# An antibody Fv against ribosomal protein uS17

The target is small ribosomal subunit protein uS17 from the Patescibacteria group.

Target sequence: MSKVSTAATTEQPKIGGRQFNGTVVSDKNDKTIVVKVESIKQHPKYHKRYTVSRRFKVHDEKNEYHVGDKVVFVECRPLSRDKRWRVSHKI

Starting Fv, numbered sequentially along each chain: VH: QVQLVESGGVVVQPGGSLRLSCAASGFTIRNHYMHWVRQAPGKGLEWVSLITDVRGETHYSDSVKGRFTISRDNSKNSLYLQMNSLRTEDTALYYCAKLVFMYTKDDLEDAWGQGTLVTVSS VL: QSVLTQPPSASGTPGQRVTISCSGSSADIILPFVNWYQHLPGTAPKLLIYSNNYRASGVPDRFSGSKSGTSASLAISGLQSEDEADYYCAAHDEEGRYVFGGGTKLTVL

In silico complex, binder last:
Amino acid sequence: MSKVSTAATTEQPKIGGRQFNGTVVSDKNDKTIVVKVESIKQHPKYHKRYTVSRRFKVHDEKNEYHVGDKVVFVECRPLSRDKRWRVSHKI
Amino acid sequence: QVQLVESGGVVVQPGGSLRLSCAASGFTIRNHYMHWVRQAPGKGLEWVSLITDVRGETHYSDSVKGRFTISRDNSKNSLYLQMNSLRTEDTALYYCAKLVFMYTKDDLEDAWGQGTLVTVSS
Amino acid sequence: QSVLTQPPSASGTPGQRVTISCSGSSADIILPFVNWYQHLPGTAPKLLIYSNNYRASGVPDRFSGSKSGTSASLAISGLQSEDEADYYCAAHDEEGRYVFGGGTKLTVL
């Protein structure tokens, strides 16, 4: 008997996908955390460096990550319109 | 200014115990991951242990797990390393450190102490 | 516990560009974000690069970091005699521990 498996999971990481690290700033929604990623940018005209933050909706299947946690998250196949990231691990 | 000062390094016999201290100033220790890092004579840097910021979770290298305990006293703004069942291979200069491992607006620079020497010798 | 592998030594002459590699044991996961340190004898280690390619405060722009697939690199351009030091990569592993590479002794000839 041959088993035919459907490769339809959207949680799988993308090979070569982007990774970020950041701090969990919200854990209020079921299976979803919001992670703040901060970075330094340089103004193209004035060359002064400044901090930019960006917030990502990240999948947390087991609701195991909480506000204040430092996490690495990875790009995955879209789980919803706004959610194409999943937690890799806590640091 | 930001400063870390280690103390407590001495000569101790194998099987003995020793507690290292690290007094921090210029920042609030509870708000940062804090580390112990050591360097044995003629060897490279070896990470020993960390304690995370407000949640206070601890991690240890395999070489010290079960023998060493990291802790902090937030009221004294101090970090500690309790070292039990000491071995000759634990001989090293021990650094207390605040290490940047990811960017945050409020955590842009490392801080390291001068180190305190522990010698485990019979 | 994860291992970070560096060449034990590297060398160059003043003005040259030198690269130092850093690789994880078998999986890219342990190297998502790599830091680099300079360690001069008799001093505490100094952070050069954090999160793969960001220079720490006060670090000259002739120091740069990069990450490619399974490995990370520190590059030093315009090599100077004071760059003679030990260099370490470091990263968190997936268990939340921190790991230093074995170190690379850079000699300026």

All structures and effects on binding described here are computed predictions, not measurements.

## Aromatic residues and the surrounding loops

The first mutant modeled is heavy-chain Y33F/R55K with light-chain Y54M, and it appears to impair binding severely. In the parent, the best design so far, heavy-chain Y33 lies against target K70 and I91 and hydrogen-bonds to the I91 backbone, while heavy-chain R55 pairs with target D69. Phenylalanine lacks the hydroxyl for that hydrogen bond. This may matter, but the mutant cannot be placed reliably on the target, so its contacts are unknown.

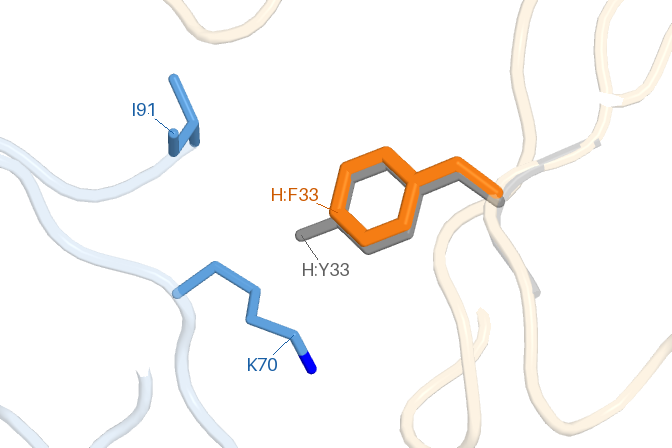
Heavy-chain Y33F overlaid on the parent's pose, with the old side chain gray, the new one orange, and target K70 and I91 blue. Here and below, any dashes link polar atoms that lie close in one sampled model; the text counts only contacts that most of the models share.

In silico, the affinity of heavy-chain T104P with light-chain F33P/E94L falls far below the parent's. Light-chain F33 normally covers target Q19, F20, N21 and V72, and light-chain E94 rests on target H89. No dependable binding arrangement emerges for the mutant. Losing the broad aromatic contact is a plausible cause, although either proline could also distort its loop.

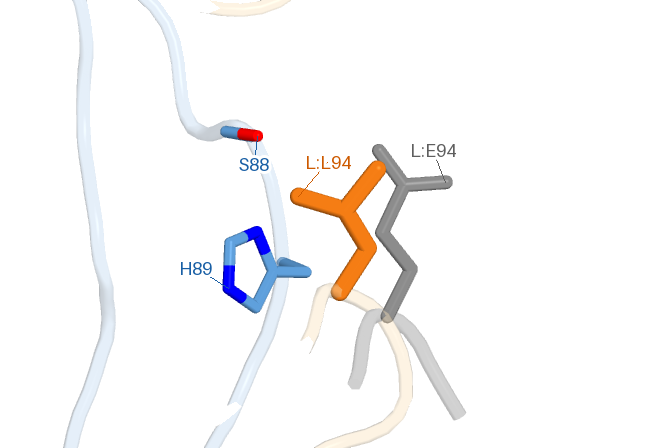
Light-chain E94L beside target S88 and H89.

Heavy-chain T104S with light-chain P32M/Y54L increases the predicted affinity. The swapped residues make little contact: heavy-chain S104 grazes target E38 as threonine does, light-chain L54 grazes target I40, and light-chain M32 finds no lasting partner. Nearby, however, light-chain I30 gains a backbone hydrogen bond to target Q19, perhaps because removing proline lets the loop adjust. This mutant becomes the parent.

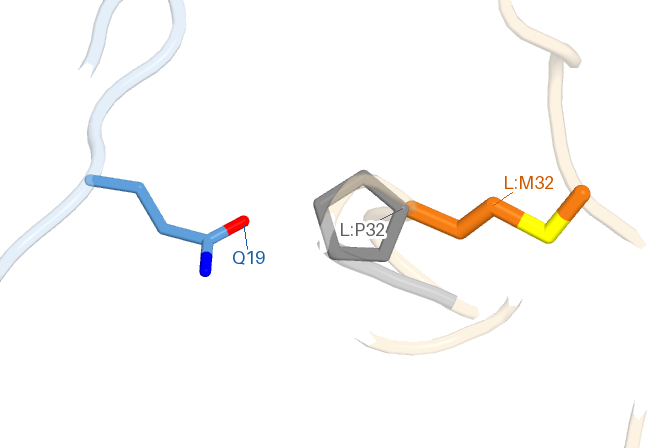
Light-chain P32M near target Q19.

## Heavy-chain CDR3 and the target strand at E38 to I40

Predicted binding after heavy-chain Y33K/Y103R/K105R is far worse than the parent's. Heavy-chain Y103 ordinarily spans target E38, S39 and I40 and hydrogen-bonds to T51. The swaps remove this ring and that of heavy-chain Y33, putting a positive charge where the latter meets target K70. Lost packing and repulsion are both possible, though the model settles on no trustworthy complex.

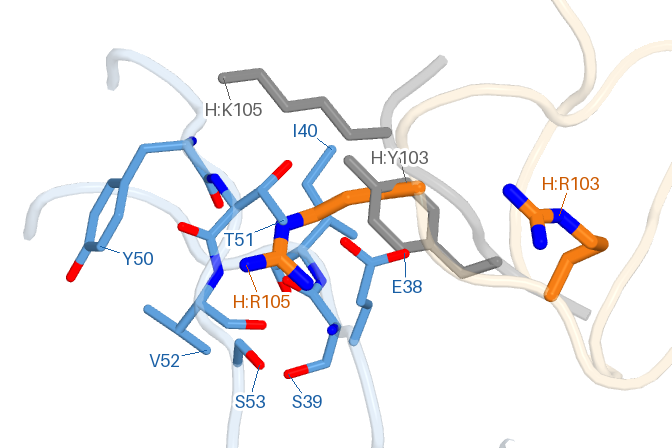
Heavy-chain Y103R/K105R overlaid on the parent's pose, near target E38, S39, I40 and T51.

Modeled next is heavy-chain E57D/Y103L with light-chain L31T, which appears to leave binding about the same. Heavy-chain D57 preserves the salt bridge to target K90. Heavy-chain L103 still covers target E38, S39 and I40 but gives up the hydrogen bond to T51, suggesting that an aliphatic side chain can do the essential work here. The swaps are not kept.

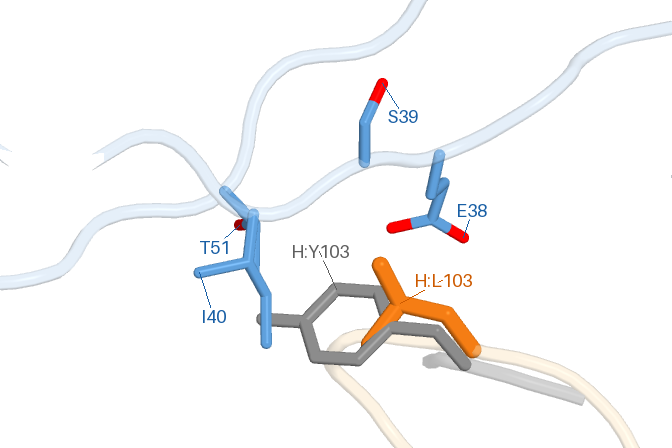
Heavy-chain Y103L with target E38, S39, I40 and T51.

The computed affinity of heavy-chain R55F/Y103N with light-chain S51P declines sharply. Phenylalanine cannot reproduce the salt bridge from heavy-chain R55 to target D69, and asparagine offers little nonpolar surface to target I40. The proline may also strain light-chain CDR2. With the mutant's placement uncertain, these remain inferences from the parent.

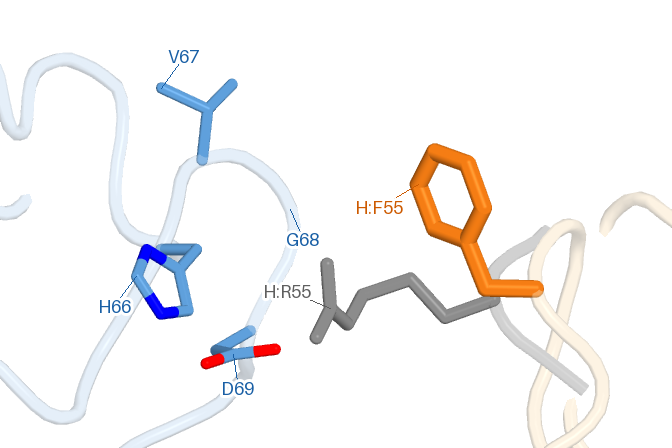
Heavy-chain R55F overlaid on the parent's pose, near target H66, V67, G68 and D69.

Heavy-chain Y103I/K105P with light-chain E94K raises the predicted affinity. Heavy-chain I103 keeps the contacts with target E38, S39 and I40, while heavy-chain P105 rests on E38 as well as T51. Light-chain K94 meets target H89 just as glutamate does, despite the reversed charge. Branched isoleucine and rigid proline may hold the loop in a suitable shape, but no swap can be credited alone. All three pass into the new parent.

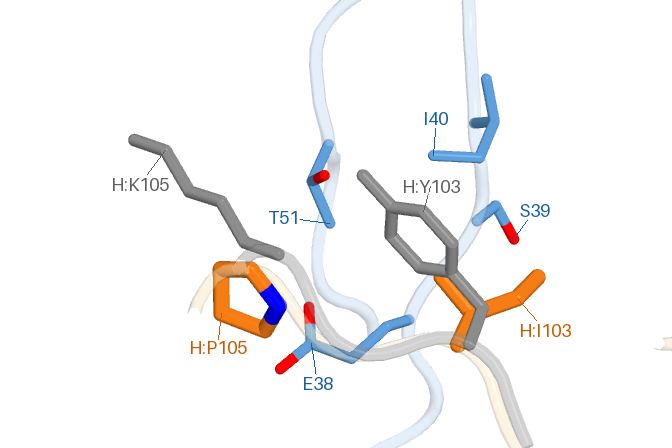
Heavy-chain Y103I/K105P with target E38, S39, I40 and T51.

After heavy-chain Y33E/I103K with light-chain E95W, binding is expected to be much worse than the parent's. Heavy-chain K103 reaches the same target residues as isoleucine, and light-chain W95 loses only a faint contact with target K90. The clearest damage is at heavy-chain 33, where glutamate retains neither the packing against target K70 nor the hydrogen bond to I91.

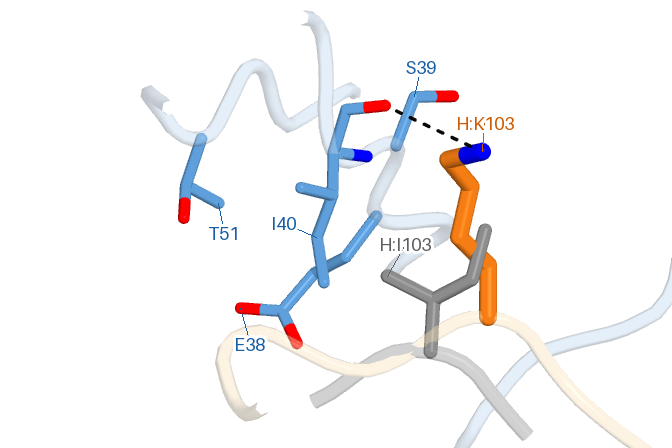
Heavy-chain I103K with target E38, S39, I40 and T51.

When modeled, heavy-chain P105K with light-chain L54V/K94S appears to leave binding essentially unaffected. The restored heavy-chain lysine touches target T51 and makes a backbone hydrogen bond to E38, possibly offsetting the looser fit of light-chain V54 against target I40. Light-chain S94 still meets target H89. Neither the proline nor the light-chain lysine seems indispensable, but the parent stays.

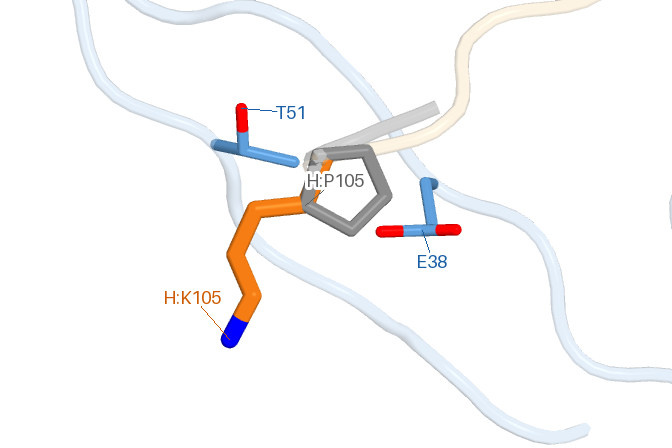
Heavy-chain P105K beside target E38 and T51.

## Around target K70 and the C-terminus

In silico, heavy-chain M102F/L108I with light-chain L31I loses affinity relative to the parent. Heavy-chain M102 lies across target N21, G22 and K70, whereas phenylalanine holds only K70. Flexible methionine probably follows this surface better than a rigid ring. Heavy-chain I108 also loses a slight contact with target I40, while light-chain I31 gains packing against target H89.

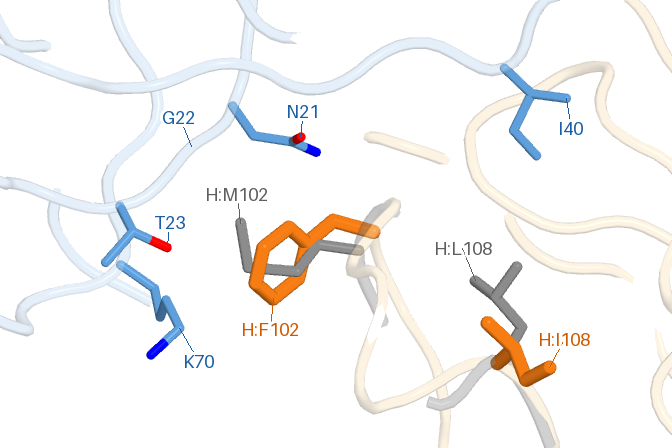
Heavy-chain M102F/L108I with target N21, G22, I40 and K70.

Light-chain Y50D/K94N/G96F greatly decreases the predicted affinity. In the parent, light-chain Y50 brushes target I40, and light-chain G96 brushes target K90 and I91. Replacing glycine with a bulky ring could crowd the target's C-terminus or disturb the loop's turn, but there is no reliable mutant complex in which to check this.

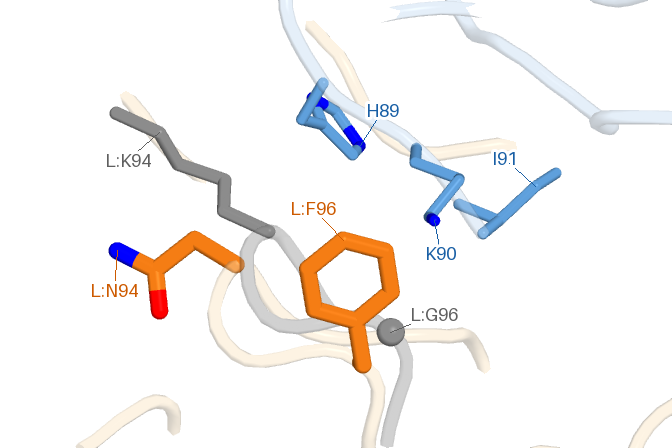
Light-chain K94N/G96F overlaid on the parent's pose, near target H89, K90 and I91.

Modeled binding after heavy-chain Y33M/F101L/S104K is far weaker than the parent's. Heavy-chain L101 keeps phenylalanine's partners, target K70 and I91, and heavy-chain 104 stays peripheral. Heavy-chain M33, however, only skims I91 and loses both the hydrogen bond and the K70 contact. Hydrophobicity alone seems not to replace this tyrosine, though the smaller leucine may share the cost.

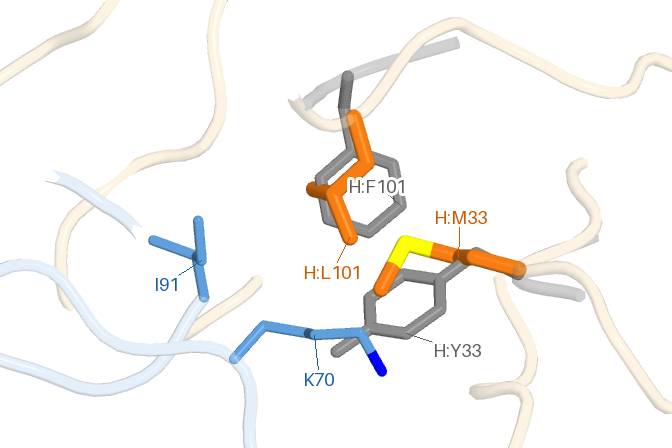
Heavy-chain Y33M/F101L beside target K70 and I91.

Heavy-chain E57N with light-chain Y50W/L54S appears in the model to impair binding. Neutral asparagine forfeits the salt bridge to target K90, which the earlier aspartate preserves, so charge may matter more than length there. Light-chain S54 also loses leucine's packing against target I40, and the larger light-chain W50 still only grazes that residue.

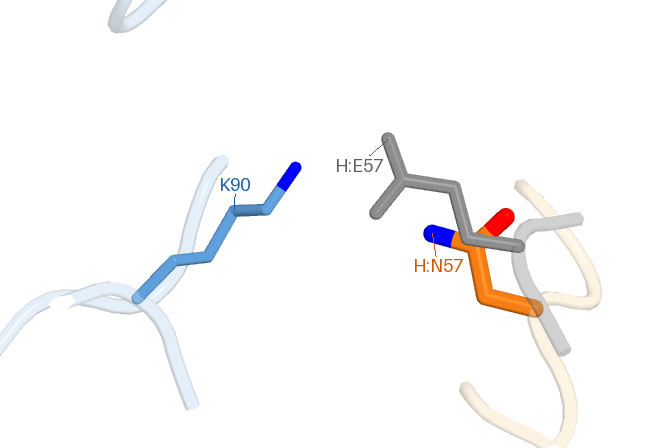
Heavy-chain E57N near target K90.

The computed affinity of heavy-chain V54K/M102F with light-chain Y98F drops below the parent's. Heavy-chain K54 gives up valine's contact with target G68. Heavy-chain F102 leaves target N21 and G22 to lie on K70 and I91, and neighboring F101 loses K70, as though the two rings compete for space. Light-chain 98 has no stable target contact in either form.

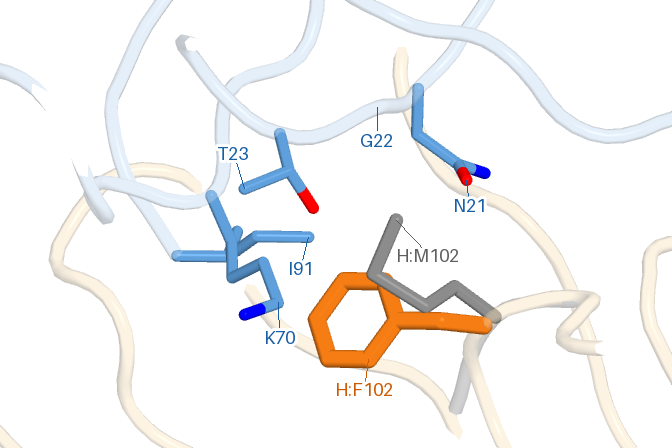
Heavy-chain M102F with target N21, G22, K70 and I91.

Heavy-chain F101H/P105L with light-chain D93F sharply reduces the predicted affinity. Heavy-chain H101 only skims target K70 and I91, where phenylalanine sits firmly, suggesting that a smaller, polar ring suits their hydrocarbon surfaces poorly. Heavy-chain L105 keeps target T51 but loses E38, and light-chain F93 stays marginal. New packing by heavy-chain M102 and L108 does not appear to compensate.

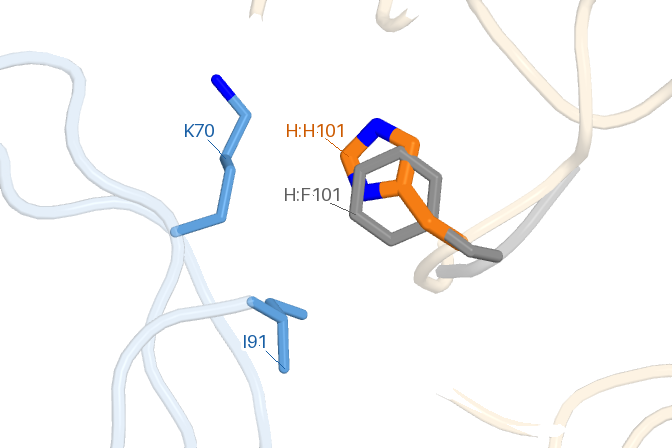
Heavy-chain F101H beside target K70 and I91.

## Light-chain CDR1 and the neighboring heavy-chain contacts

Binding after heavy-chain M102F with light-chain L31I/D93L is predicted to be far worse than the parent's. Here heavy-chain F102 touches target N21 and I91 but loses G22 and K70. Light-chain I31 has no lasting contact, and light-chain I30 loses its hydrogen bond to target Q19, although light-chain M32 now reaches target Q19 and V72. Disturbing both loops may explain the size of the decline.

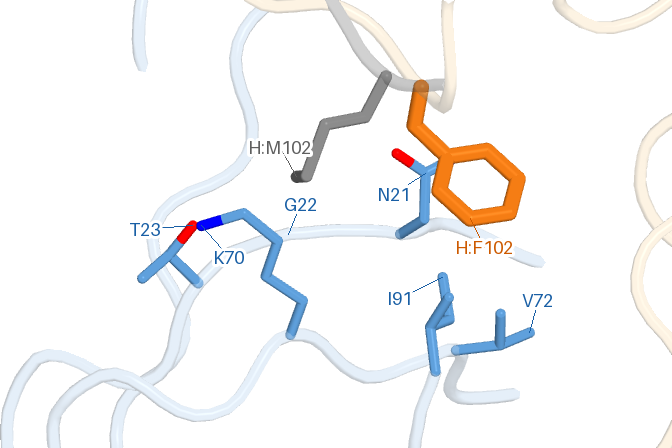
Heavy-chain M102F with target N21, G22, K70, V72 and I91.

Modeled together, heavy-chain Y33H and light-chain L31I/Y50E appear to weaken binding greatly. Histidine retains a ring but makes only glancing contact with target K70 and I91, without the backbone hydrogen bond, presumably because it lacks tyrosine's reach. Light-chain I31 gains packing against target H89, while light-chain E50 loses a faint contact with target I40.

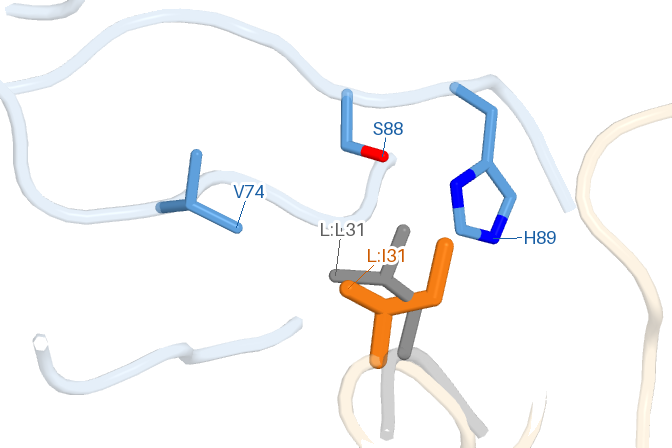
Light-chain L31I near target V74, S88 and H89.

In silico, the affinity of heavy-chain F101Y with light-chain I30T/H92K declines steeply. Heavy-chain Y101 keeps target I91 but loses K70. Light-chain T30 retains the backbone bond to target Q19, and light-chain K92 even adds a hydrogen bond to the I91 backbone. These contacts do not explain so large a loss, though burying polar groups around I91 might be costly.

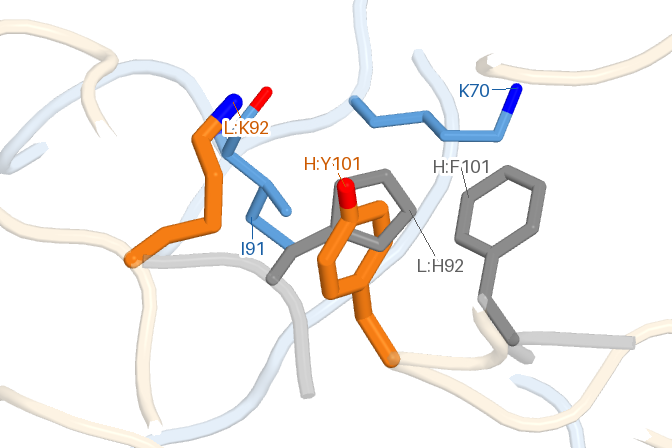
Heavy-chain F101Y and light-chain H92K beside target K70 and I91.

## The whole interface

The best design carries heavy-chain Y103I/T104S/K105P and light-chain P32M/Y54L/E94K, and its predicted binding is far better than that of the starting Fv.

Final Fv: VH: QVQLVESGGVVVQPGGSLRLSCAASGFTIRNHYMHWVRQAPGKGLEWVSLITDVRGETHYSDSVKGRFTISRDNSKNSLYLQMNSLRTEDTALYYCAKLVFMISPDDLEDAWGQGTLVTVSS VL: QSVLTQPPSASGTPGQRVTISCSGSSADIILMFVNWYQHLPGTAPKLLIYSNNLRASGVPDRFSGSKSGTSASLAISGLQSEDEADYYCAAHDKEGRYVFGGGTKLTVL

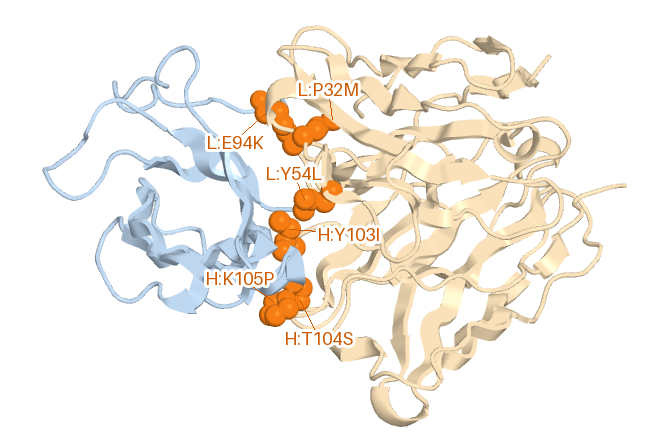
The final complex, with the target pale blue, the binder pale orange, and side chains that differ from the start as orange spheres.

The predictions favor a binder that surrounds target K70 and I91. That calls for tyrosine at heavy-chain 33, supplying both packing and a hydrogen bond to the backbone, along with phenylalanine at heavy-chain 101 and histidine at light-chain 92. Flexible heavy-chain M102 extends this patch to target N21 and G22, and acidic side chains at heavy-chain 53 and 57 pair with target K70 and K90.

Along target E38 to I40, they favor a hydrophobic residue at heavy-chain 103, which need not be aromatic, with proline or lysine at heavy-chain 105 and leucine at light-chain 54. Near target Q19, they favor aromatic light-chain F33 and a loop able to make a backbone hydrogen bond. Light-chain 94 can meet target H89 with either charge or none.

The swaps to avoid are replacements of heavy-chain Y33 or F101, phenylalanine at heavy-chain 102, basic or small polar residues at heavy-chain 103, and loss of the acid facing target K90. Because every mutant combines several swaps, these preferences are inferences, firmest where the same pattern recurs among different mutants.